Mutations in a nanobody designed against an Xre/MbcA/ParS-like antitoxin

Target, an antitoxin Xre/MbcA/ParS-like toxin-binding domain-containing protein from Gammaproteobacteria (possibly one domain of it): MAPENPSTVLAKATMRAAFALDINEMQLARILGVDEKCLGTEIDPASWLGQRAQKLIRIYQYLSARAGNDDAGVSQWMRTSNRRFGCSPRERLQKAEGLDEVMAYLESLL

Starting binder, a nanobody (VHH) of 122 residues: QLQLVESGGGLVQAGGSLRLSCTASGFTAYMGWFRQGPGKEREFVASIIEFTGKLYYADSVKGRFTISRDNAKNTLYLQMNSLKSEDTAVYYCATRLFSTSGGTEPSEMRYWGKGTRVTVSS

Co-folded model of the target and the binder:
């Protein structure tokens, strides 16, 4: 059985979400508001970084559910300019308030 | 804090086989093998992207080398068959947290092992 400690679980889930959202490590660091060197194989769920990582995972989960678990549709949405943001969601996420803005938009669709 | 430990290198005759192992101290979604031959720059050999299972190989080893991973042990393997003298090199395990592509440049890797030497005699 794989290790089940919460910090490892969160880090793996964050990597999976970033991969499926079509963002690289540098973009992930920007989205999470940390230097790239702060990303690692464990993320403390209670930390500032961990709370932001959980928001990103929730964004992926909402998108995946809407796309019928089709990651190609998720990644396409991330890359496509969205009038609400004036840019792609991937670009919006990398800017100030990006996690909250994108999450609010997705929640407004539900 | 991620550590990579390679093993399995040695001396082998041309046409022979070796299996390299690399144990990682934590999970990453991209792992690969690189090598540095005498007087050469470090070059890509093979990689695996965990989330898709896709395997990538340098043209010079395709059909002869097989990369695989044991997720339960965080261990990467390289089965090297039909070895040639030009395969002589120090072989390095390398990784980054994840990659959206195969990632073939040494400069893109965040973590490196110390390497294991493979010598192919003619």
């Amino acid at each position: 059985m794989a290790p089940e400690n919460p910090s490892t679980v969160l880090a793996k889930a964050t990597m999976r979400a970033a991969f499926a959202l079509d963002i690289n490590e540098m973009q992930l660091a920007r989205i999470l508001g940390v230097d790239e060197k702060c990303l690692g194989t464990e993320i403390d769920p209670a930390s500032w970084l961990g709370q932001r990582a959980q928001k990103l995972i929730r964004i992926y989960q909402y998108l995946s559910a809407r796309a019928g678990n089709d990651d190609a549709g998720v990644s396409q949405w991330m890359r496509t300019s969205n009038r609400r943001f004036g840019c792609s969601p991937r670009e919006r996420l990398q800017k100030a308030e990006g996690l909250d803005e994108v999450m609010a938009y997705l929640e407004s669709l539900l | 804090q991620l550590q990579l430990v390679e093993s399995g290198g040695g001396l082998v005759q041309a046409g022979g086989s070796l299996r390299l192992s690399c144990t990682a101290s934590g999970f990453t979604a991209y792992m690969g093998w690189f090598r540095q031959g005498p007087g050469k720059e470090r070059e890509f050999v093979a990689s695996i992207i965990e989330f898709t299972g896709k395997l990538y190989y340098a043209d010079s080893v395709k059909g002869r080398f097989t990369i695989s991973r044991d997720n339960a042990k965080n261990t990467l393997y390289l089965q090297m068959n039909s070895l040639k003298s030009e395969d002589t090199a120090v072989y390095y395990c390398a990784t980054r947290l994840f990659s959206t592509s195969g990632g073939t440049e040494p400069s893109e890797m965040r973590y490196w092992g110390k390497g294991t030497r493979v010598t192919v005699s003619s």

The site comprised target helix residues, including Met15, Phe19 and Glu25, and nearby loops. Binder Phe27 lay against target Lys12 and Met15, while binder Ile49, Phe51 and Thr52 gathered around target Phe19. In the nanobody's third hypervariable loop (CDR3), Leu97 and Phe98 covered a largely nonpolar surface around target Met15, and Arg96 and Arg110 formed salt bridges with target Glu25. Numbering is sequential along each chain and follows no antibody scheme.

All structures and binding outcomes here were predicted by computer, and none was measured. Each design was made from, and compared with, the best one so far, called the working design.

Design 1 changed binder Phe27 to Gln, Leu97 to Ser and Phe98 to His. On the target, Phe27 had touched Lys12 and Met15, Leu97 had touched Met15, Glu25, Leu39 and Gly40, and Phe98 had nestled among Met15, Ala18, Phe19, Ile23, Asn24, Glu25 and Leu28. Predicted affinity fell sharply. No reliable complex emerged, probably because polar side chains replaced much of the hydrophobic cover of target Met15, although no one mutation could be blamed.

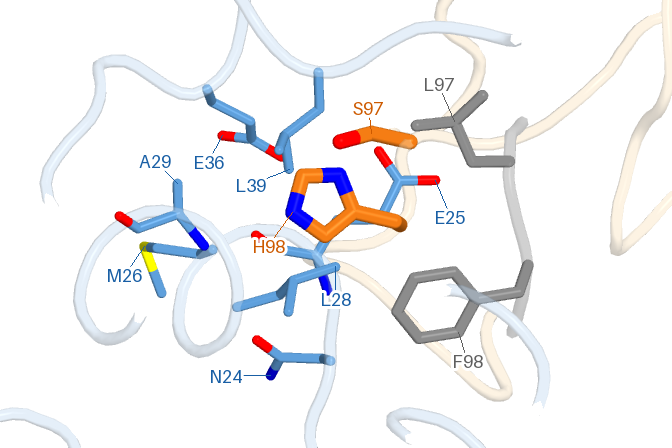
Phe98 to His and Leu97 to Ser, overlaid on the earlier pose near target Glu25, Leu28 and Leu39, with old side chains gray, new ones orange and target residues blue. These views use one predicted model apiece and draw its polar contacts as dashes; the description keeps to bonds found in a majority of the models.

In design 2, binder Thr52, which rested on target Phe19 from the second hypervariable loop, was changed to Val, and Ser101, which had no stable contact, to Thr. The pair was predicted to strengthen binding, and this became the working design. Val52 still rested on Phe19, and Thr101 stayed clear of the target. Valine resembles threonine with a methyl in place of the hydroxyl, which may suit an aromatic neighbor better, but the mutations were not tested separately.

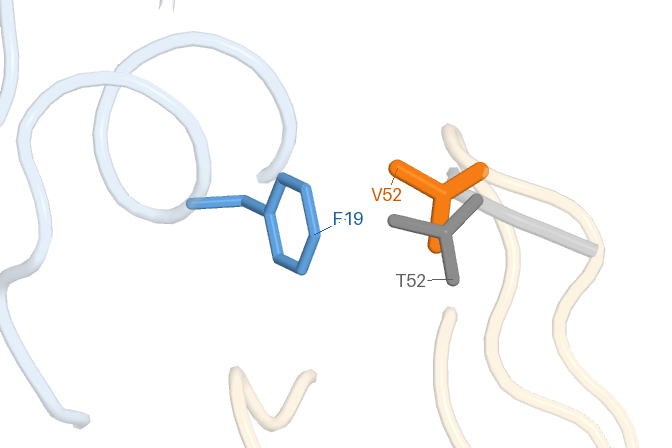
Thr52 to Val beside target Phe19.

Design 3 altered CDR3, taking Thr100 to Arg and Gly102 to Pro. Thr100 had touched target Phe19, whereas Gly102 had no lasting partner. Predicted affinity rose, and both mutations were carried forward. Arg100 kept the Phe19 contact, hydrogen-bonded to that residue's backbone and reached target Asp22 to form a salt bridge. These additions offer a plausible explanation, though Pro102, still off the interface, may have helped by stiffening the loop.

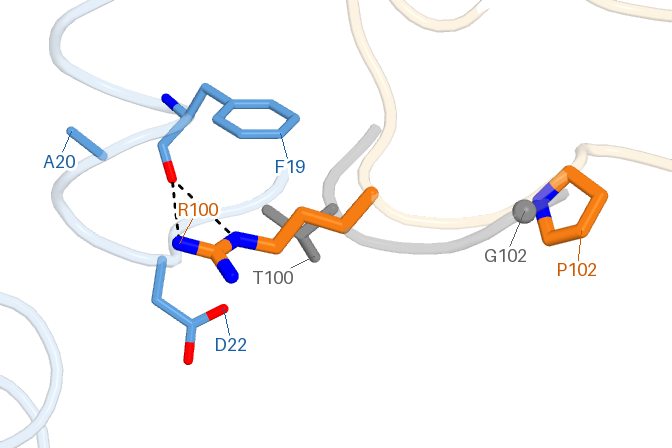
Thr100 to Arg and Gly102 to Pro, with target Phe19, Ala20 and Asp22.

Binder Leu97 went to His and Ser99 to Ile in design 4. Leu97 had spanned target Met15, Leu39 and Gly40 while its backbone hydrogen-bonded to Glu25, and Ser99 had only grazed Phe19. The model predicted much weaker binding. His97 retained only Gly40, and Ile99 had no consistent contact. Binder Phe98 also lost target Leu28, although Arg100 gained Asn24. The flat, more polar histidine may have fitted poorly in the leucine's place and disturbed the neighboring residues.

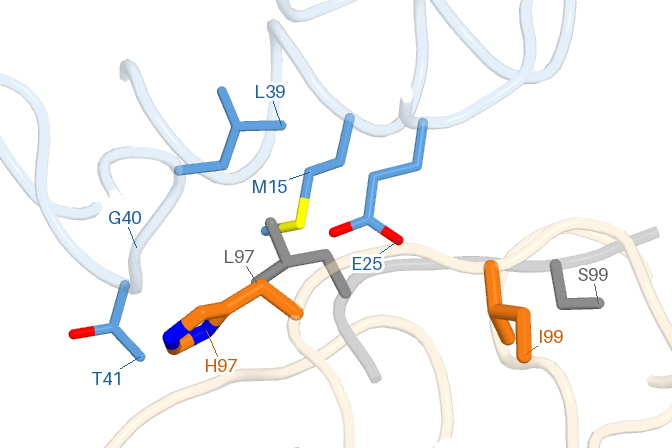
Leu97 to His and Ser99 to Ile, with target Met15, Glu25, Leu39 and Gly40.

Design 5 combined Phe27 to Glu with Arg100 to His, replacing the binder's ring against target Lys12 and Met15 and its link to Phe19 and Asp22. A steep drop in predicted affinity followed, and the binder could not be placed with confidence. Glutamate is probably a poor cover for methionine even with a lysine nearby, and the shorter, mostly neutral histidine would be unlikely to preserve the salt bridge.

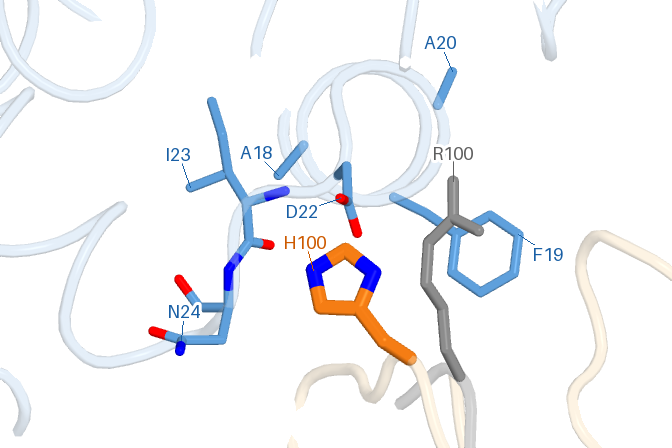
Arg100 to His near target Phe19, Asp22 and Asn24.

Design 6 took binder Phe27 to Tyr and Phe51 to Glu. The first ring had contacted target Lys12 and Met15, and the second Met15, Arg16 and Phe19. Together the mutations were predicted to weaken binding greatly. Tyr27 kept both partners, but Glu51 held only Phe19 and formed no salt bridge with Arg16. This suggests that losing the ring at position 51 was the larger cost, without showing that Tyr27 was harmless.

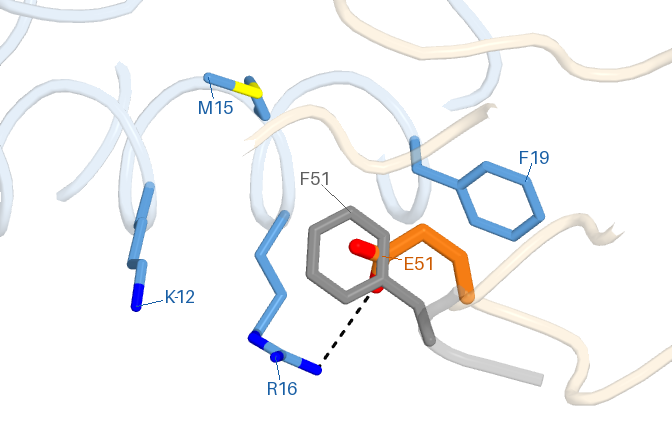
Phe51 to Glu, with target Lys12, Met15, Arg16 and Phe19.

In design 7, binder Leu55, which lay off the interface, was changed to Thr, and Leu97, which met target Met15, Glu25, Leu39 and Gly40, to Val. Predicted affinity fell far below that of the working design. Val97 kept Met15 and Gly40 but lost Leu39 and Glu25, including the backbone hydrogen bond. New contacts from binder Arg100 to target Ile23 and Asn24 did not compensate. Valine, although hydrophobic, was probably too short for this position.

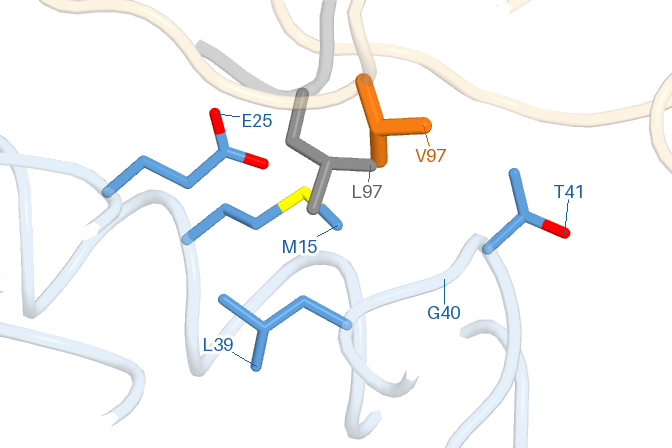
Leu97 to Val, with target Met15, Glu25, Leu39 and Gly40.

Design 8 changed binder Leu55 to Thr, Glu105 to Ser and Glu108 to Asp, all at positions without a persistent target contact. Binding was predicted to strengthen, making this the working design. The new residues did not engage the target either, so the contacts do not explain the gain. The presence of Thr55 in an improved design did, however, point to Val97 as the likelier liability in design 7.

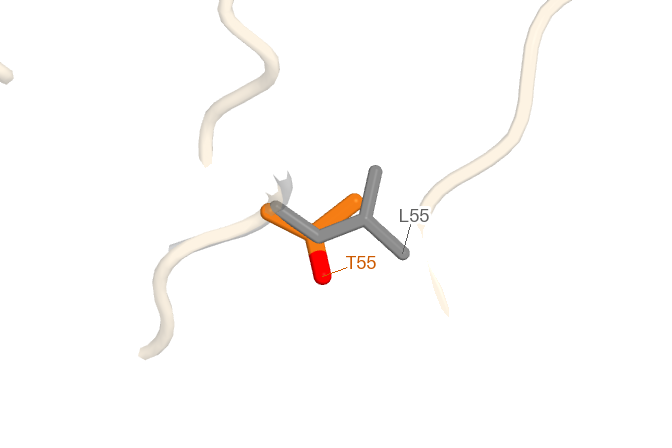
Leu55 to Thr, with no target residue close enough to be drawn.

Design 9 carried three CDR3 mutations: Arg96 to His, Phe98 to Lys and Arg100 to Trp. The arginines had paired with target Glu25 and Asp22, respectively, and Phe98 had occupied the patch around Ala18, Ile23 and Leu28. Predicted binding was far weaker, and the model found no dependable bound arrangement. Removing the partners of both acids while putting a charge on a nonpolar patch offered several possible causes.

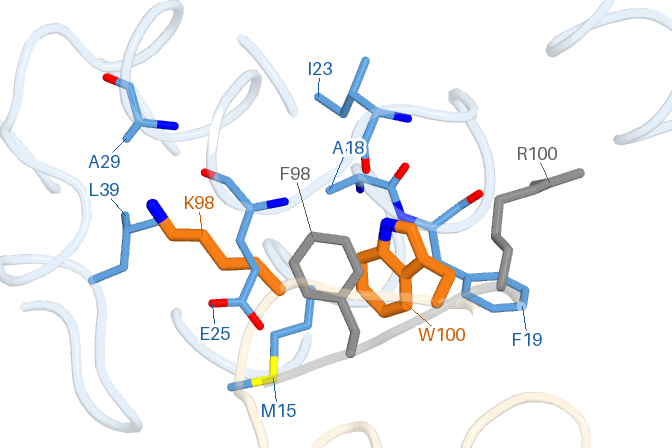
Arg100 to Trp and Phe98 to Lys, overlaid on the earlier pose near target Met15, Phe19, Ile23 and Glu25.

Design 10 changed binder Ala29 to Ile, Val52 to Trp and Phe98 to Val. Ala29 had brushed target Met15, Val52 had lain on Phe19, and Phe98 had reached from Met15 across to Leu28. The combination lowered predicted affinity substantially. Ile29 now touched Met15, Arg16 and Phe19, and Trp52 stayed on Phe19. Binder Glu50 gained a salt bridge with target Arg16, while binder Phe51 exchanged Met15 for Ala20. Val98, however, lost Ile23, Asn24 and Leu28. That loss may have outweighed the additions, though crowding by the larger residues could also have contributed.

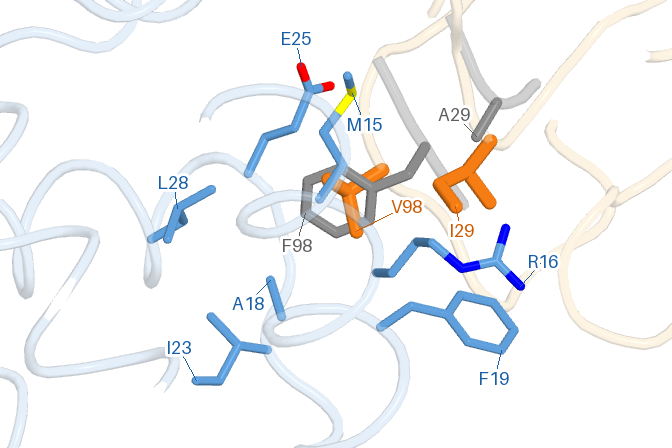
Phe98 to Val and Ala29 to Ile, with target Met15, Arg16, Phe19, Ile23 and Leu28.

In design 11, binder Thr28 went to Val and Leu97 to Gly. Thr28 had made only glancing contact with target Thr41, whereas Leu97 had sat among Met15, Glu25, Leu39 and Gly40. Predicted affinity dropped markedly, leaving the binding geometry uncertain. Glycine removes the side chain and loosens the backbone, so it seemed the more probable cause.

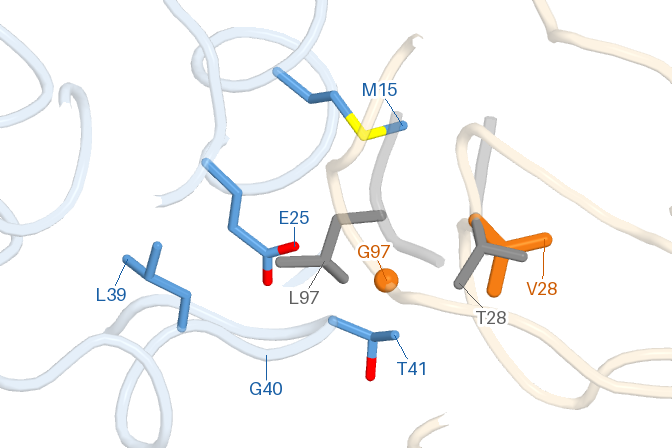
Leu97 to Gly and Thr28 to Val, with target Met15, Leu39, Gly40 and Thr41.

Design 12 took binder Phe98 to Ile and Arg100 to Lys. The ring had covered the nonpolar patch around target Ile23, and the arginine had engaged Phe19 and Asp22. These mutations were predicted to weaken binding considerably. Ile98 touched Met15, Asn24 and Glu25, with a backbone hydrogen bond to the last, but lost Ala18, Phe19, Ile23 and Leu28. Lys100 kept the Phe19 interactions and hydrogen-bonded to target Ser75, but no longer paired with Asp22. Preserving hydrophobicity and charge was apparently not enough when the shapes changed.

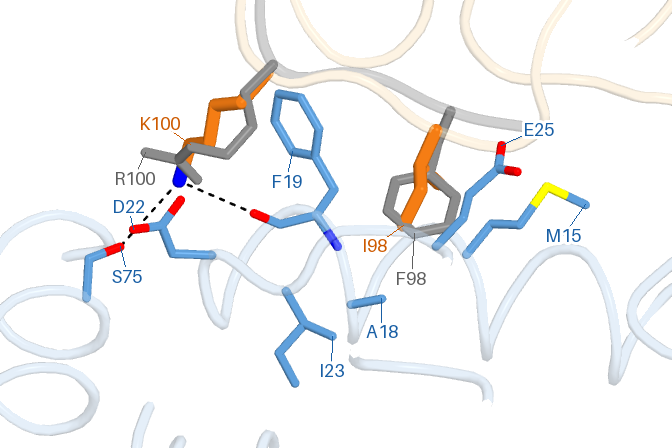
Phe98 to Ile and Arg100 to Lys, with target Phe19, Asp22, Ile23, Glu25 and Ser75.

Design 13 changed binder Phe27, the neighbor of target Lys12 and Met15, to Pro, and binder Arg96, a salt-bridge partner of Glu25, to Gln. The predicted loss of affinity was large, and no convincing complex was obtained. Proline could have both reduced packing and bent the first hypervariable loop, while glutamine lacks the charge to complement Glu25.

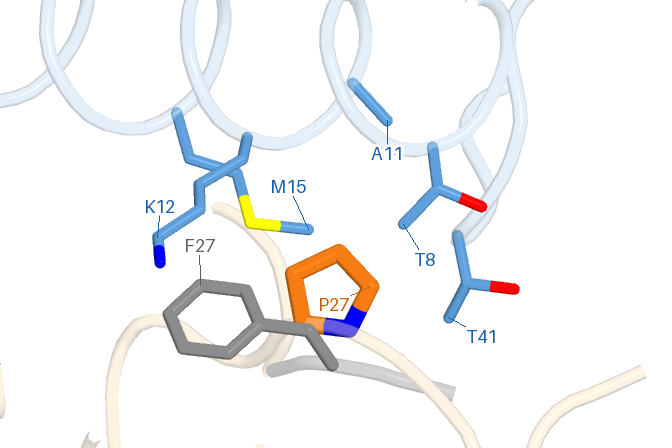
Phe27 to Pro near target Lys12, Met15 and Thr41.

Design 14 combined binder Arg96 to Lys, Leu97 to Lys and Tyr111 to Gln. Arg96 had paired with target Glu25, Leu97 had lain between Met15 and the Leu39 loop, and Tyr111 had skimmed Leu39 and Gly40. Modelled binding weakened severely, with the nanobody's placement unresolved. A charge in the leucine's largely nonpolar surroundings was a plausible cause, so whether lysine could serve at position 96 remained open.

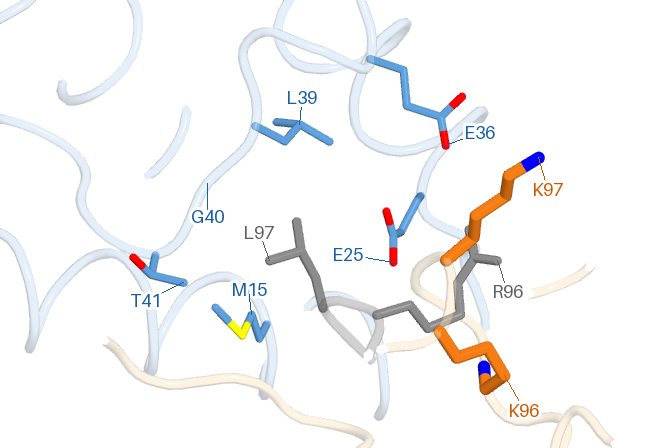
Leu97 to Lys and Arg96 to Lys, overlaid on the earlier pose near target Met15, Glu25, Glu36 and Leu39.

In design 15, binder Ala29, in light contact with target Met15, was changed to Pro, and Asp108, which had no regular target partner, to Ser. Predicted affinity fell a long way, and the model did not settle on a binding mode. The old contacts do not account for this, although proline may have distorted the loop carrying binder Phe27.

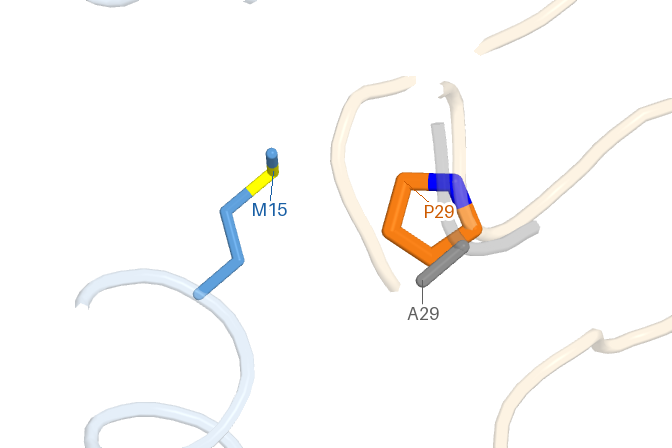
Ala29 to Pro beside target Met15.

Design 16 changed binder Leu97 to Tyr, Phe98 to Val and Arg110 to Asp. The first two had covered the surface around target Met15 and Glu25, while Arg110 had paired with Glu25 and hydrogen-bonded to the backbone of target Leu39. Much weaker binding was predicted, with no trustworthy structure for the complex. The mutations probably spoiled the hydrophobic fit and set a negative charge against Glu25.

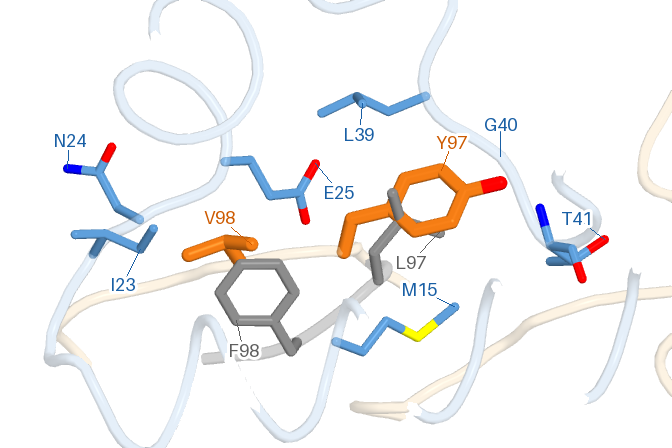
Leu97 to Tyr and Phe98 to Val, overlaid on the earlier pose near target Met15, Ile23, Glu25 and Leu39.

The best overall was design 8, which had a confidently modelled interface and far higher predicted affinity than the starting nanobody. It carried Thr52 to Val, Leu55 to Thr, Thr100 to Arg, Ser101 to Thr, Gly102 to Pro, Glu105 to Ser and Glu108 to Asp.

Final sequence: QLQLVESGGGLVQAGGSLRLSCTASGFTAYMGWFRQGPGKEREFVASIIEFVGKTYYADSVKGRFTISRDNAKNTLYLQMNSLKSEDTAVYYCATRLFSRTPGTSPSDMRYWGKGTRVTVSS

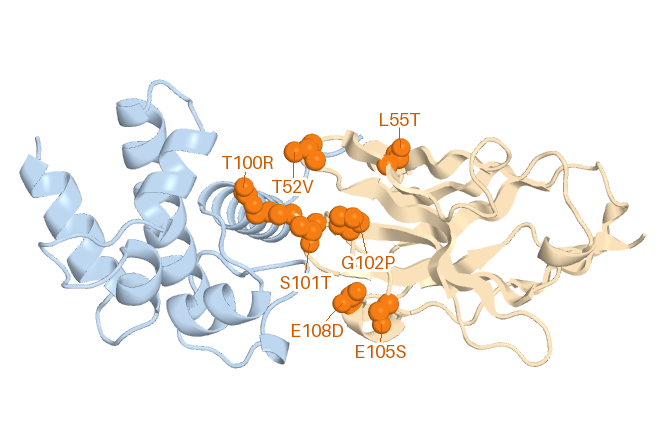
The whole final complex, with the target pale blue, the binder pale orange and side chains that differ from the start as orange spheres.

The predictions favored a binder that covers target Met15 and Phe19 with well-fitted hydrophobic side chains and meets the neighboring acids with arginines. At the center, that meant leucine at binder position 97, reaching target Leu39, and phenylalanine at 98, reaching target Ile23 and Leu28. Around them, the favored arrangement had aromatic rings at 27 and 51, aliphatic residues at 49 and 52, Arg96 and Arg110 against target Glu25, and Arg100 against target Asp22. Every design that replaced Leu97 or Phe98 was predicted to bind far more weakly, even with another hydrophobic residue. The predictions also disfavored designs that gave up one of those arginines, put an acid at 27, 51 or 110, or placed proline at 27 or 29. Because the mutations always came in combination, these preferences for individual positions remain inferences.